The binder covered an exposed strand edge of the target, a DUF922 domain-containing protein from Amylibacter sp. SFDW26, along with the neighbouring sheet face and flanking helices. One strand of this 77-residue minibinder paired with that edge, while its third helix lay across the sheet.

Target sequence: MKWVGLKFAKALRIPALILGLTSTAYAQDIPLMQENWLRYKVNGTDIPGLKHSISIRGPDGFWAFTEWRLRATELCFVTVTVNYYIPEIRDRSAVPANVLVKWDRMIENLITHEKKHGQNGFEAAKEVMANKCENAVEITKRWAEKDRLLDQKTRHGVLDGVFLE

Starting binder: MALTIEEFKKADPPSKDGGMALFLPTRDEDGNKVFDFIALNPDPPPDFENLTPEEKRERFERLVKFMEKVQKENEEQ

Modelled complex:
């Protein structure tokens, strides 16, 4: 039996082992997403007082906002961390029930609106991962622009019911 | 992890968007390559495009300081 034939059979095994190694590699299926709800305290016993407290304690004249942070490793493990900054009444017992009803409705709508920003962050992470982390700069810029346009379309959530009257 | 004021100061110079899109250093503490991007989603005021780059950056610096304050308050609860 020629030794050369056995040598080529061993070389054919090397390609199969390479394919076997690639077939056992585990890829991330969806980005890891973490959502954090952060509260800033406001005071007031009526609607004008609560709105004033938001204006001085809140984020530069806004009632809430969303930060999303997209990270990817060299191997393209993609995470997105979303932080929501939401007002919270420090002492609800000091607030008349009819005011609390309006406040709680506004907060529910505010949270729903801010979640749309968080969803855009998650969609950006999915696209970066699907593109093997190529063009991540352009992808993230496009989704950040979509976030900017969301607030323009909704007038900072007012069309989504984010108001206190 | 949430954006800190120290990280904000290390970011590349603000884009034309005044810091709504921030690219952070591309190396971690161990020297490994990373991609690290932050979107801040306050809607800019109507006069935002008339601000100088420095004025835009100052506005986002105030926002980041607010974020750090709120994060510390929530950690202490």
């Amino acid at each position: 039996m020629k030794w050369v034939g056995l040598k080529f059979a061993k070389a054919l095994r090397i390609p199969a082992l390479i394919l076997g190694l690639t077939s056992t590699a585990y890829a991330q299926d969806i980005p890891l997403m973490q959502e954090n709800w952060l509260r800033y305290k406001v005071n007031g016993t009526d609607i004008p007082g609560l709105k004033h407290s938001i204006s001085i304690r809140g984020p530069d004249g806004f009632w809430a906002f969303t930060e999303w942070r997209l990270r990817a490793t060299e191997l393209c493990f993609v995470t997105v961390t979303v932080n929501y900054y939401i007002p919270e009444i420090r002492d609800r017992s000091a607030v008349p029930a009819n005011v609390l009803v309006k406040w709680d409705r506004m907060i529910e709508n505010l949270i729903t609106h801010e979640k749309k920003h968080g969803q855009n962050g998650f969609e950006a992470a999915k696209e970066v991962m699907a593109n093997k982390c190529e063009n991540a700069v352009e992808i993230t810029k496009r989704w950040a622009e979509k976030d900017r346009l969301l607030d323009q379309k909704t007038r900072h959530g007012v069309l989504d019911g984010v108001f206190l009257e | 992890m949430a954006l800190t004021i120290e990280e904000f100061k290390k970011a590349d110079p603000p884009s034309k968007d005044g810091g709504m899109a921030l690219f952070l250093p591309t190396r971690d503490e161990d020297g490994n390559k990373v991609f690290d991007f932050i979107a801040l989603n306050p809607d800019p005021p109507p006069d935002f495009e008339n601000l100088t780059p420095e004025e835009k950056r100052e506005r986002f610096e105030r926002l980041v300081k607010f974020m750090e304050k709120v994060q510390k308050e929530n950690e202490e609860q």

All structures and binding effects here were computed, and would need confirming by experiment. Each step was compared with the baseline, the best design up to that point.

The first step was A21F+F35K+Q71N. The binder's Ala21 had no steady contact, Phe35 packed on target Leu70, Ala72, Ala136, Val137 and Thr140, and Gln71 met target Leu38 and Tyr85. Following these substitutions, the complex was predicted to be more stable, and all were carried forward. Phe21 lay against target Thr140 and Lys141, Lys35 kept only the backbone hydrogen bond to Ala72, and Asn71 preserved its predecessor's contacts. The new ring may have outweighed the lost one, though no substitution was isolated.

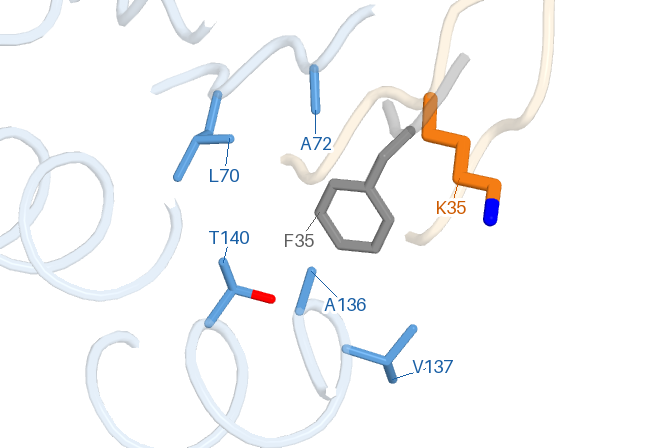
F35K beside target Leu70, Ala72, Ala136, Val137 and Thr140, with the old side chain gray, the new one orange and the target blue. Dashes in these pictures mark polar contacts in a single prediction; the text goes by what most predictions agree on, which may be fewer bonds.

Next came D36E+N71V+N74K. The binder's Asp36 formed salt bridges with target Arg69 and Arg71, while Asn71 and Asn74 hydrogen-bonded to target Tyr85 and the Arg39 backbone, respectively. The modelled variant was seemingly a weaker binder and was dropped. Glu36 kept the salt bridges, but both helix hydrogen bonds vanished, a plausible source of the loss.

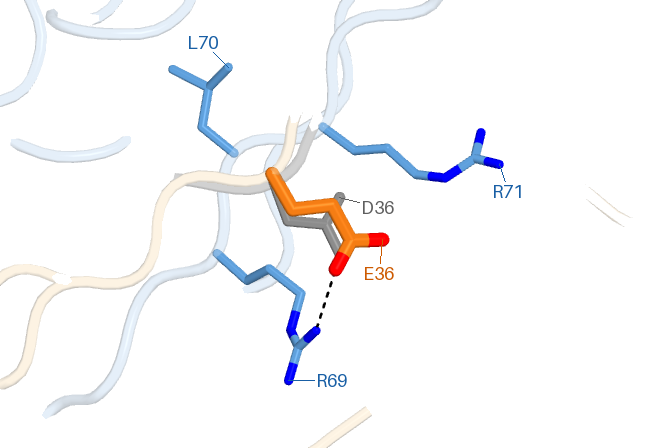
D36E with target Arg69, Leu70 and Arg71.

P42L+F66L replaced the binder's Pro42, which rested on target Phe62, and Phe66, which spanned target Tyr40, Gly58, Pro59, Phe65 and Tyr85. The pair kept predicted affinity at baseline and was not adopted. Leu42 additionally reached Phe65, whereas Leu66 retained only Pro59. Either the changes offset each other, or the ring contributed less than its reach suggested.

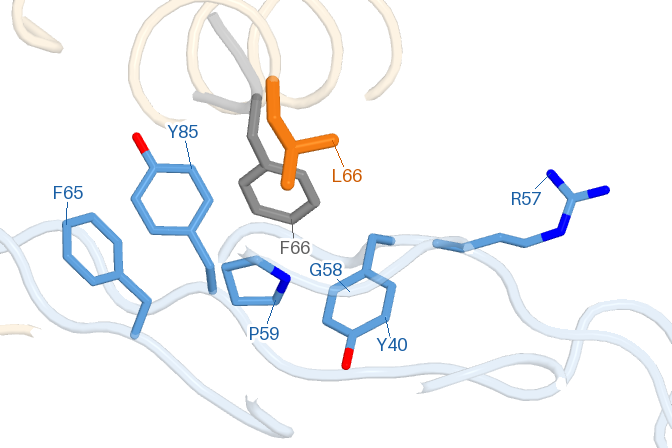
F66L with target Tyr40, Arg57, Gly58, Pro59, Phe65 and Tyr85.

E7V changed a glutamate in the binder's first helix that formed a salt bridge with target Arg69. Predicted engagement of the target waned sharply, so Glu7 stayed. Valine made no lasting contact, and the backbone hydrogen bond from binder Leu3 to target Glu67 also disappeared. The charge pair probably anchored this end of the binder.

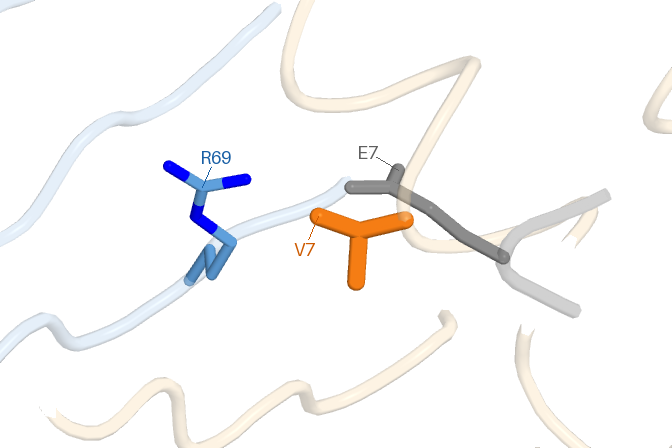
E7V with target Arg69.

A2M+E7R+F23L altered that same binder glutamate, along with Ala2, which grazed target Glu67, Arg69, Asn83 and Tyr85, and Phe23, which sat on target Val137. The computed effect on binding was strongly negative, and the baseline stood. Met2 and Leu23 made only glancing contact, while Arg7 put positive charge near target Arg69. Trading attraction for repulsion was the likeliest cause, consistent with E7V.

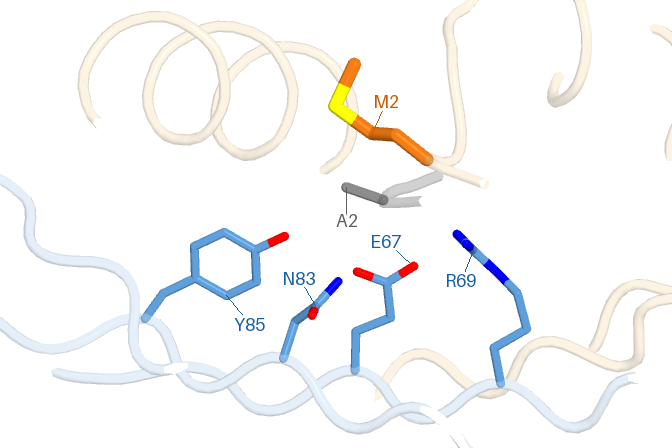
A2M with target Glu67, Arg69, Asn83 and Tyr85.

P44Q replaced a binder loop proline that only brushed target Phe62 and His156. The model indicated essentially unaltered binding, and the proline was retained. Glutamine touched the same residues just as lightly, suggesting that little depended on this side chain.

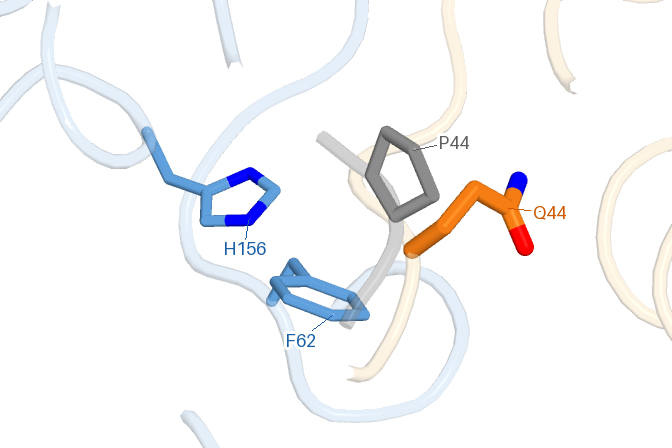
P44Q with target Phe62 and His156.

In F21Q+N41D+V70P, the outgoing binder residues were Phe21, against target Thr140 and Lys141; Asn41, hydrogen-bonded to target Asp147; and Val70, against target Leu38, Tyr40 and Tyr85. Following these substitutions, the complex was predicted to be far less stable, and they were discarded. No reliable pose emerged, so new contacts could not be read. Losing a ring, placing an acid beside Asp147 and putting proline into a helix could each have contributed.

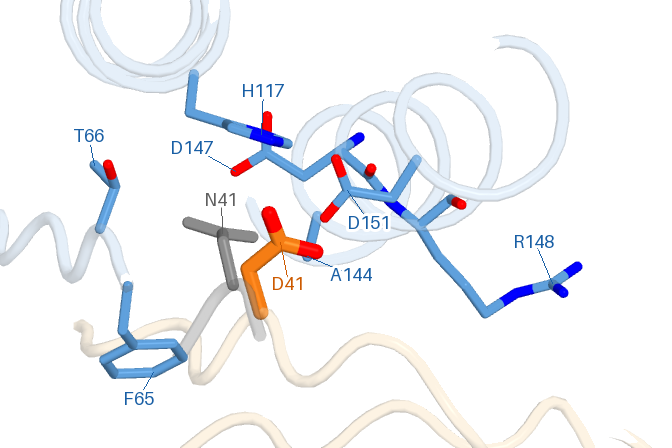
N41D with target Phe65, Thr66, His117, Ala144, Asp147, Arg148 and Asp151.

V70L alone changed the binder valine facing target Leu38, Tyr40 and Tyr85. The modelled variant was seemingly a stronger binder and became the baseline. Leucine kept those contacts and also reached target Arg39. Its longer side chain probably filled this largely hydrophobic patch better, and leucine generally suits helices better than valine or proline.

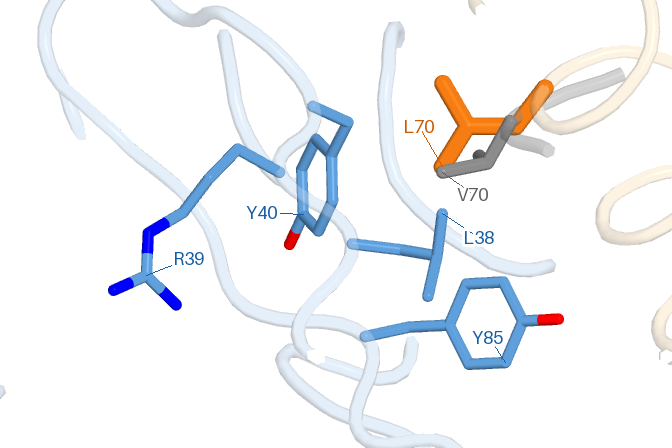
V70L with target Leu38, Arg39, Tyr40 and Tyr85.

L3F+F48S replaced the binder's Leu3, whose backbone hydrogen-bonded to target Glu67, and Phe48, which leaned on target Phe62. The pair lowered predicted affinity and was set aside. Phe3 lost the hydrogen bond and merely skimmed Glu67 and Arg69, while the small, polar Ser48 found no steady partner. Either loss could explain the result.

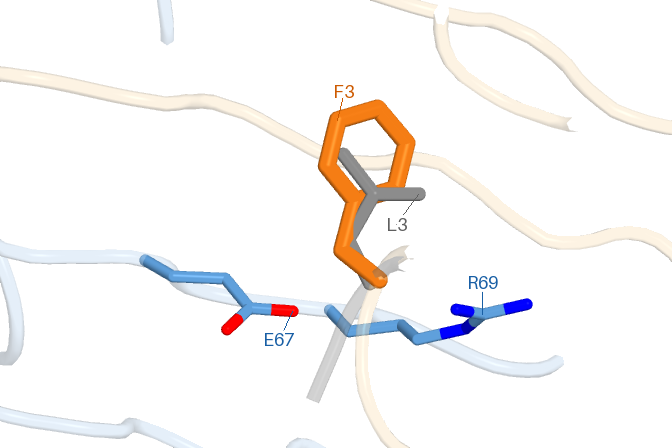
L3F with target Glu67 and Arg69.

F60M changed a residue of the binder's third helix with no consistent target contact. Predicted engagement persisted about unchanged, and Phe60 stayed. Methionine likewise made no steady contact, so the position probably lay outside the binding surface.

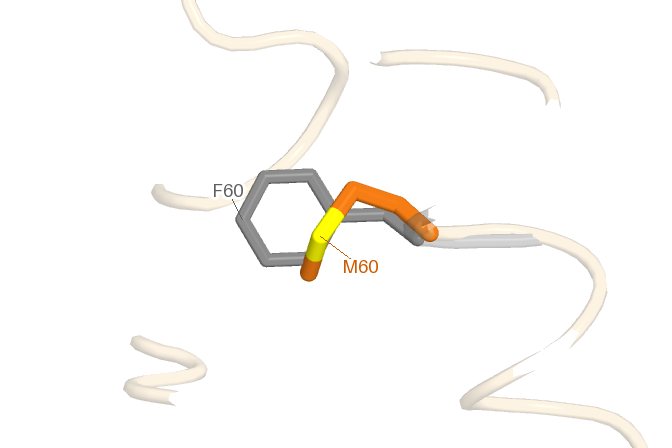
F60M, with no target residue close enough to be drawn.

E7D+I38V shortened two binder side chains that met target Arg69, Glu7 through its salt bridge and Ile38 through packing. The computed effect on binding was negative, and neither was kept. Val38 still lay against Arg69, but Asp7 lost steady contact. Negative charge alone was apparently insufficient without glutamate's reach, although the valine might have shared the blame.

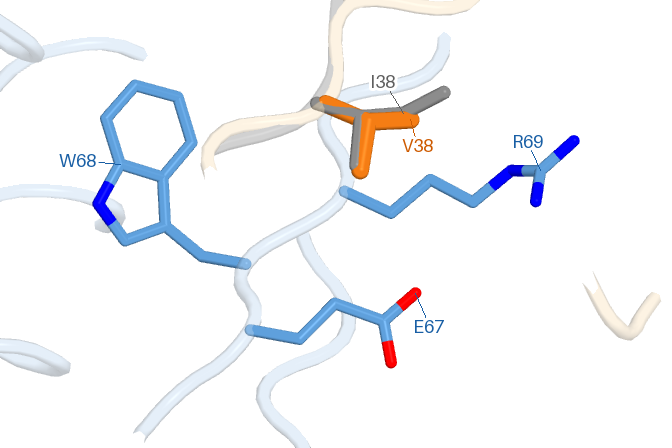
I38V with target Glu67, Trp68 and Arg69.

M20Q+P46Q+R62Q replaced the binder's Met20, against target Asp147 and Arg148; Pro46, against target Arg155; and Arg62, salt-bridged to target Asp60. The model reported much the same binding, and the baseline remained. Gln20 and Gln46 hydrogen-bonded to the backbones of target Ala144 and Gly61, respectively, while Gln62 touched Asp60 without a salt bridge. The gains and losses may have balanced.

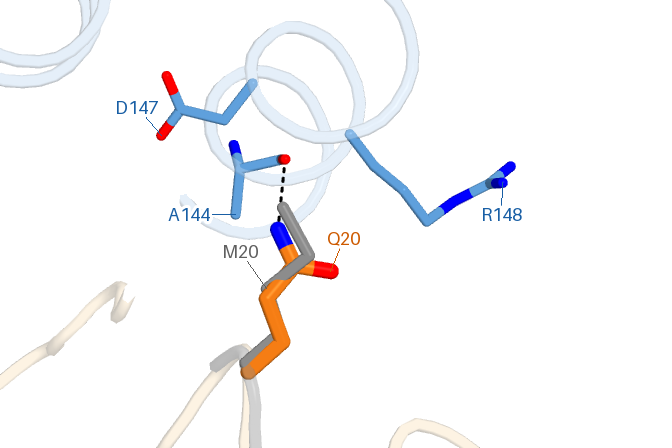
M20Q with target Ala144, Asp147 and Arg148.

P13D+F66D changed the binder's Pro13, a loop residue without steady contact, and Phe66, then against target Tyr40, Gly58, Pro59 and Tyr85. Following these substitutions, the complex was predicted to be more stable, and both joined the baseline. Asp13 had no regular partner, though neighbouring binder Pro14 now met target Val137. Asp66 kept Pro59 and hydrogen-bonded to the backbone of target Asp60, despite their like charges. The contacts did not clearly explain the gain, but, as with F66L, the ring appeared dispensable.

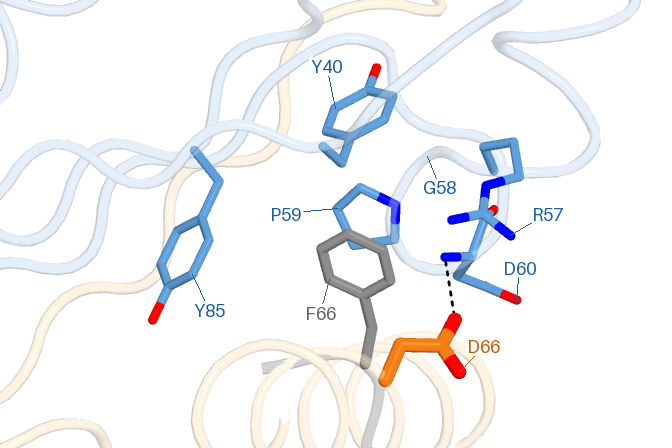
F66D with target Tyr40, Arg57, Gly58, Pro59, Asp60 and Tyr85.

L40E replaced a leucine in the binder's pairing strand that lay on target Phe65 and Glu67. The modelled variant was seemingly a far weaker binder and was rejected. It yielded no trustworthy pose. A carboxylate between an aromatic ring and another acid would probably be both poorly solvated and repelled.

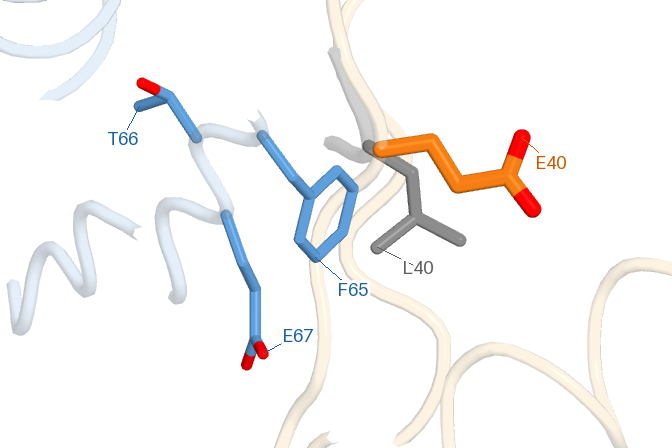
L40E laid onto the earlier design's pose, with target Phe65, Thr66 and Glu67.

F21I+L40M changed the same binder leucine, together with Phe21, by then against target Thr140, Lys141 and Ala144. The pair left predicted affinity near baseline and was not carried forward. Ile21 kept those contacts and added target Trp68, while Met40 held on to Phe65 but not Glu67. Both positions seemed to accept another sizeable hydrophobic residue.

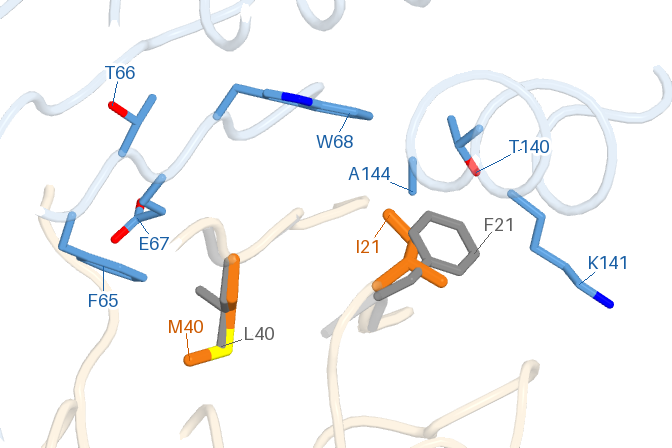
F21I+L40M with target Phe65, Thr66, Glu67, Trp68, Thr140, Lys141 and Ala144.

D36E+P45E+R62A replaced the binder's Asp36, paired with target Arg69 and Arg71; Pro45, against target Phe62; and Arg62, paired with target Asp60. Predicted engagement waned, and the baseline held. Glu36 again kept its salt bridges, but Glu45 scarcely reached Phe62, Ala62 lost the charge pair, and binder Pro44 lost its backbone bond to target Trp63. Since an earlier variant had tolerated losing Arg62, the loop change was a reasonable suspect, though Glu36 could not be cleared.

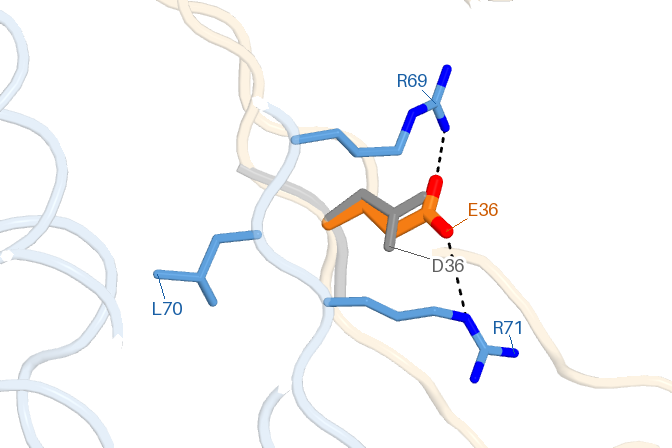
D36E with target Arg69, Leu70 and Arg71.

The best design overall combined P13D+A21F+F35K+F66D+V70L+Q71N. It was predicted to bind far better than the starting design, with a confidently modelled interface.

Final binder: MALTIEEFKKADDPSKDGGMFLFLPTRDEDGNKVKDFIALNPDPPPDFENLTPEEKRERFERLVKDMEKLNKENEEQ

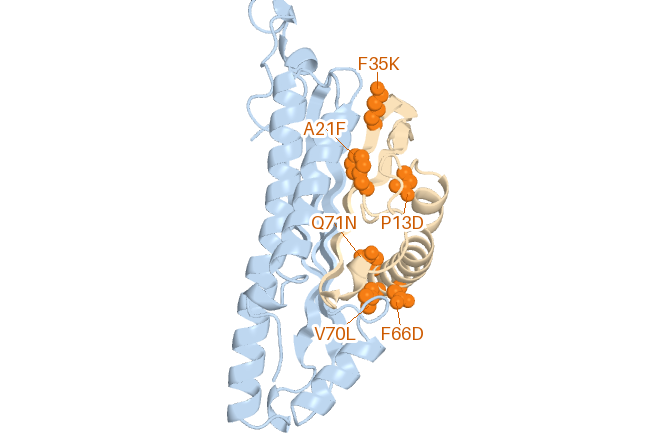
The whole final complex, with the target pale blue, the binder pale orange and side chains differing from the start as orange spheres.

For this target, the predictions favored a binder strand, residues 35 to 44, that paired its backbone with the target between Trp63 and Ala72. They favored acids facing target Arg69 and Arg71: glutamate at binder position 7, where every alternative accompanied a loss, and Asp36. Hydrophobic side chains suited binder position 40 over target Phe65, position 21 against the helix bearing Thr140, and position 70, where leucine improved on valine beside Tyr40. The best design also kept Asn41 and Asn71 as hydrogen-bond partners for target Asp147 and Tyr85, and Pro45 and Phe48 against target Phe62, though none was tested alone. Binder positions 44 and 60 tolerated change, and 35 and 66 needed no ring.

The predictions argued most clearly against an acid at binder position 40 and against losing the salt bridge from position 7. With less certainty, they also disfavored an acid at 41, proline at 70, and giving up the hydrogen bonds at 71 and 74.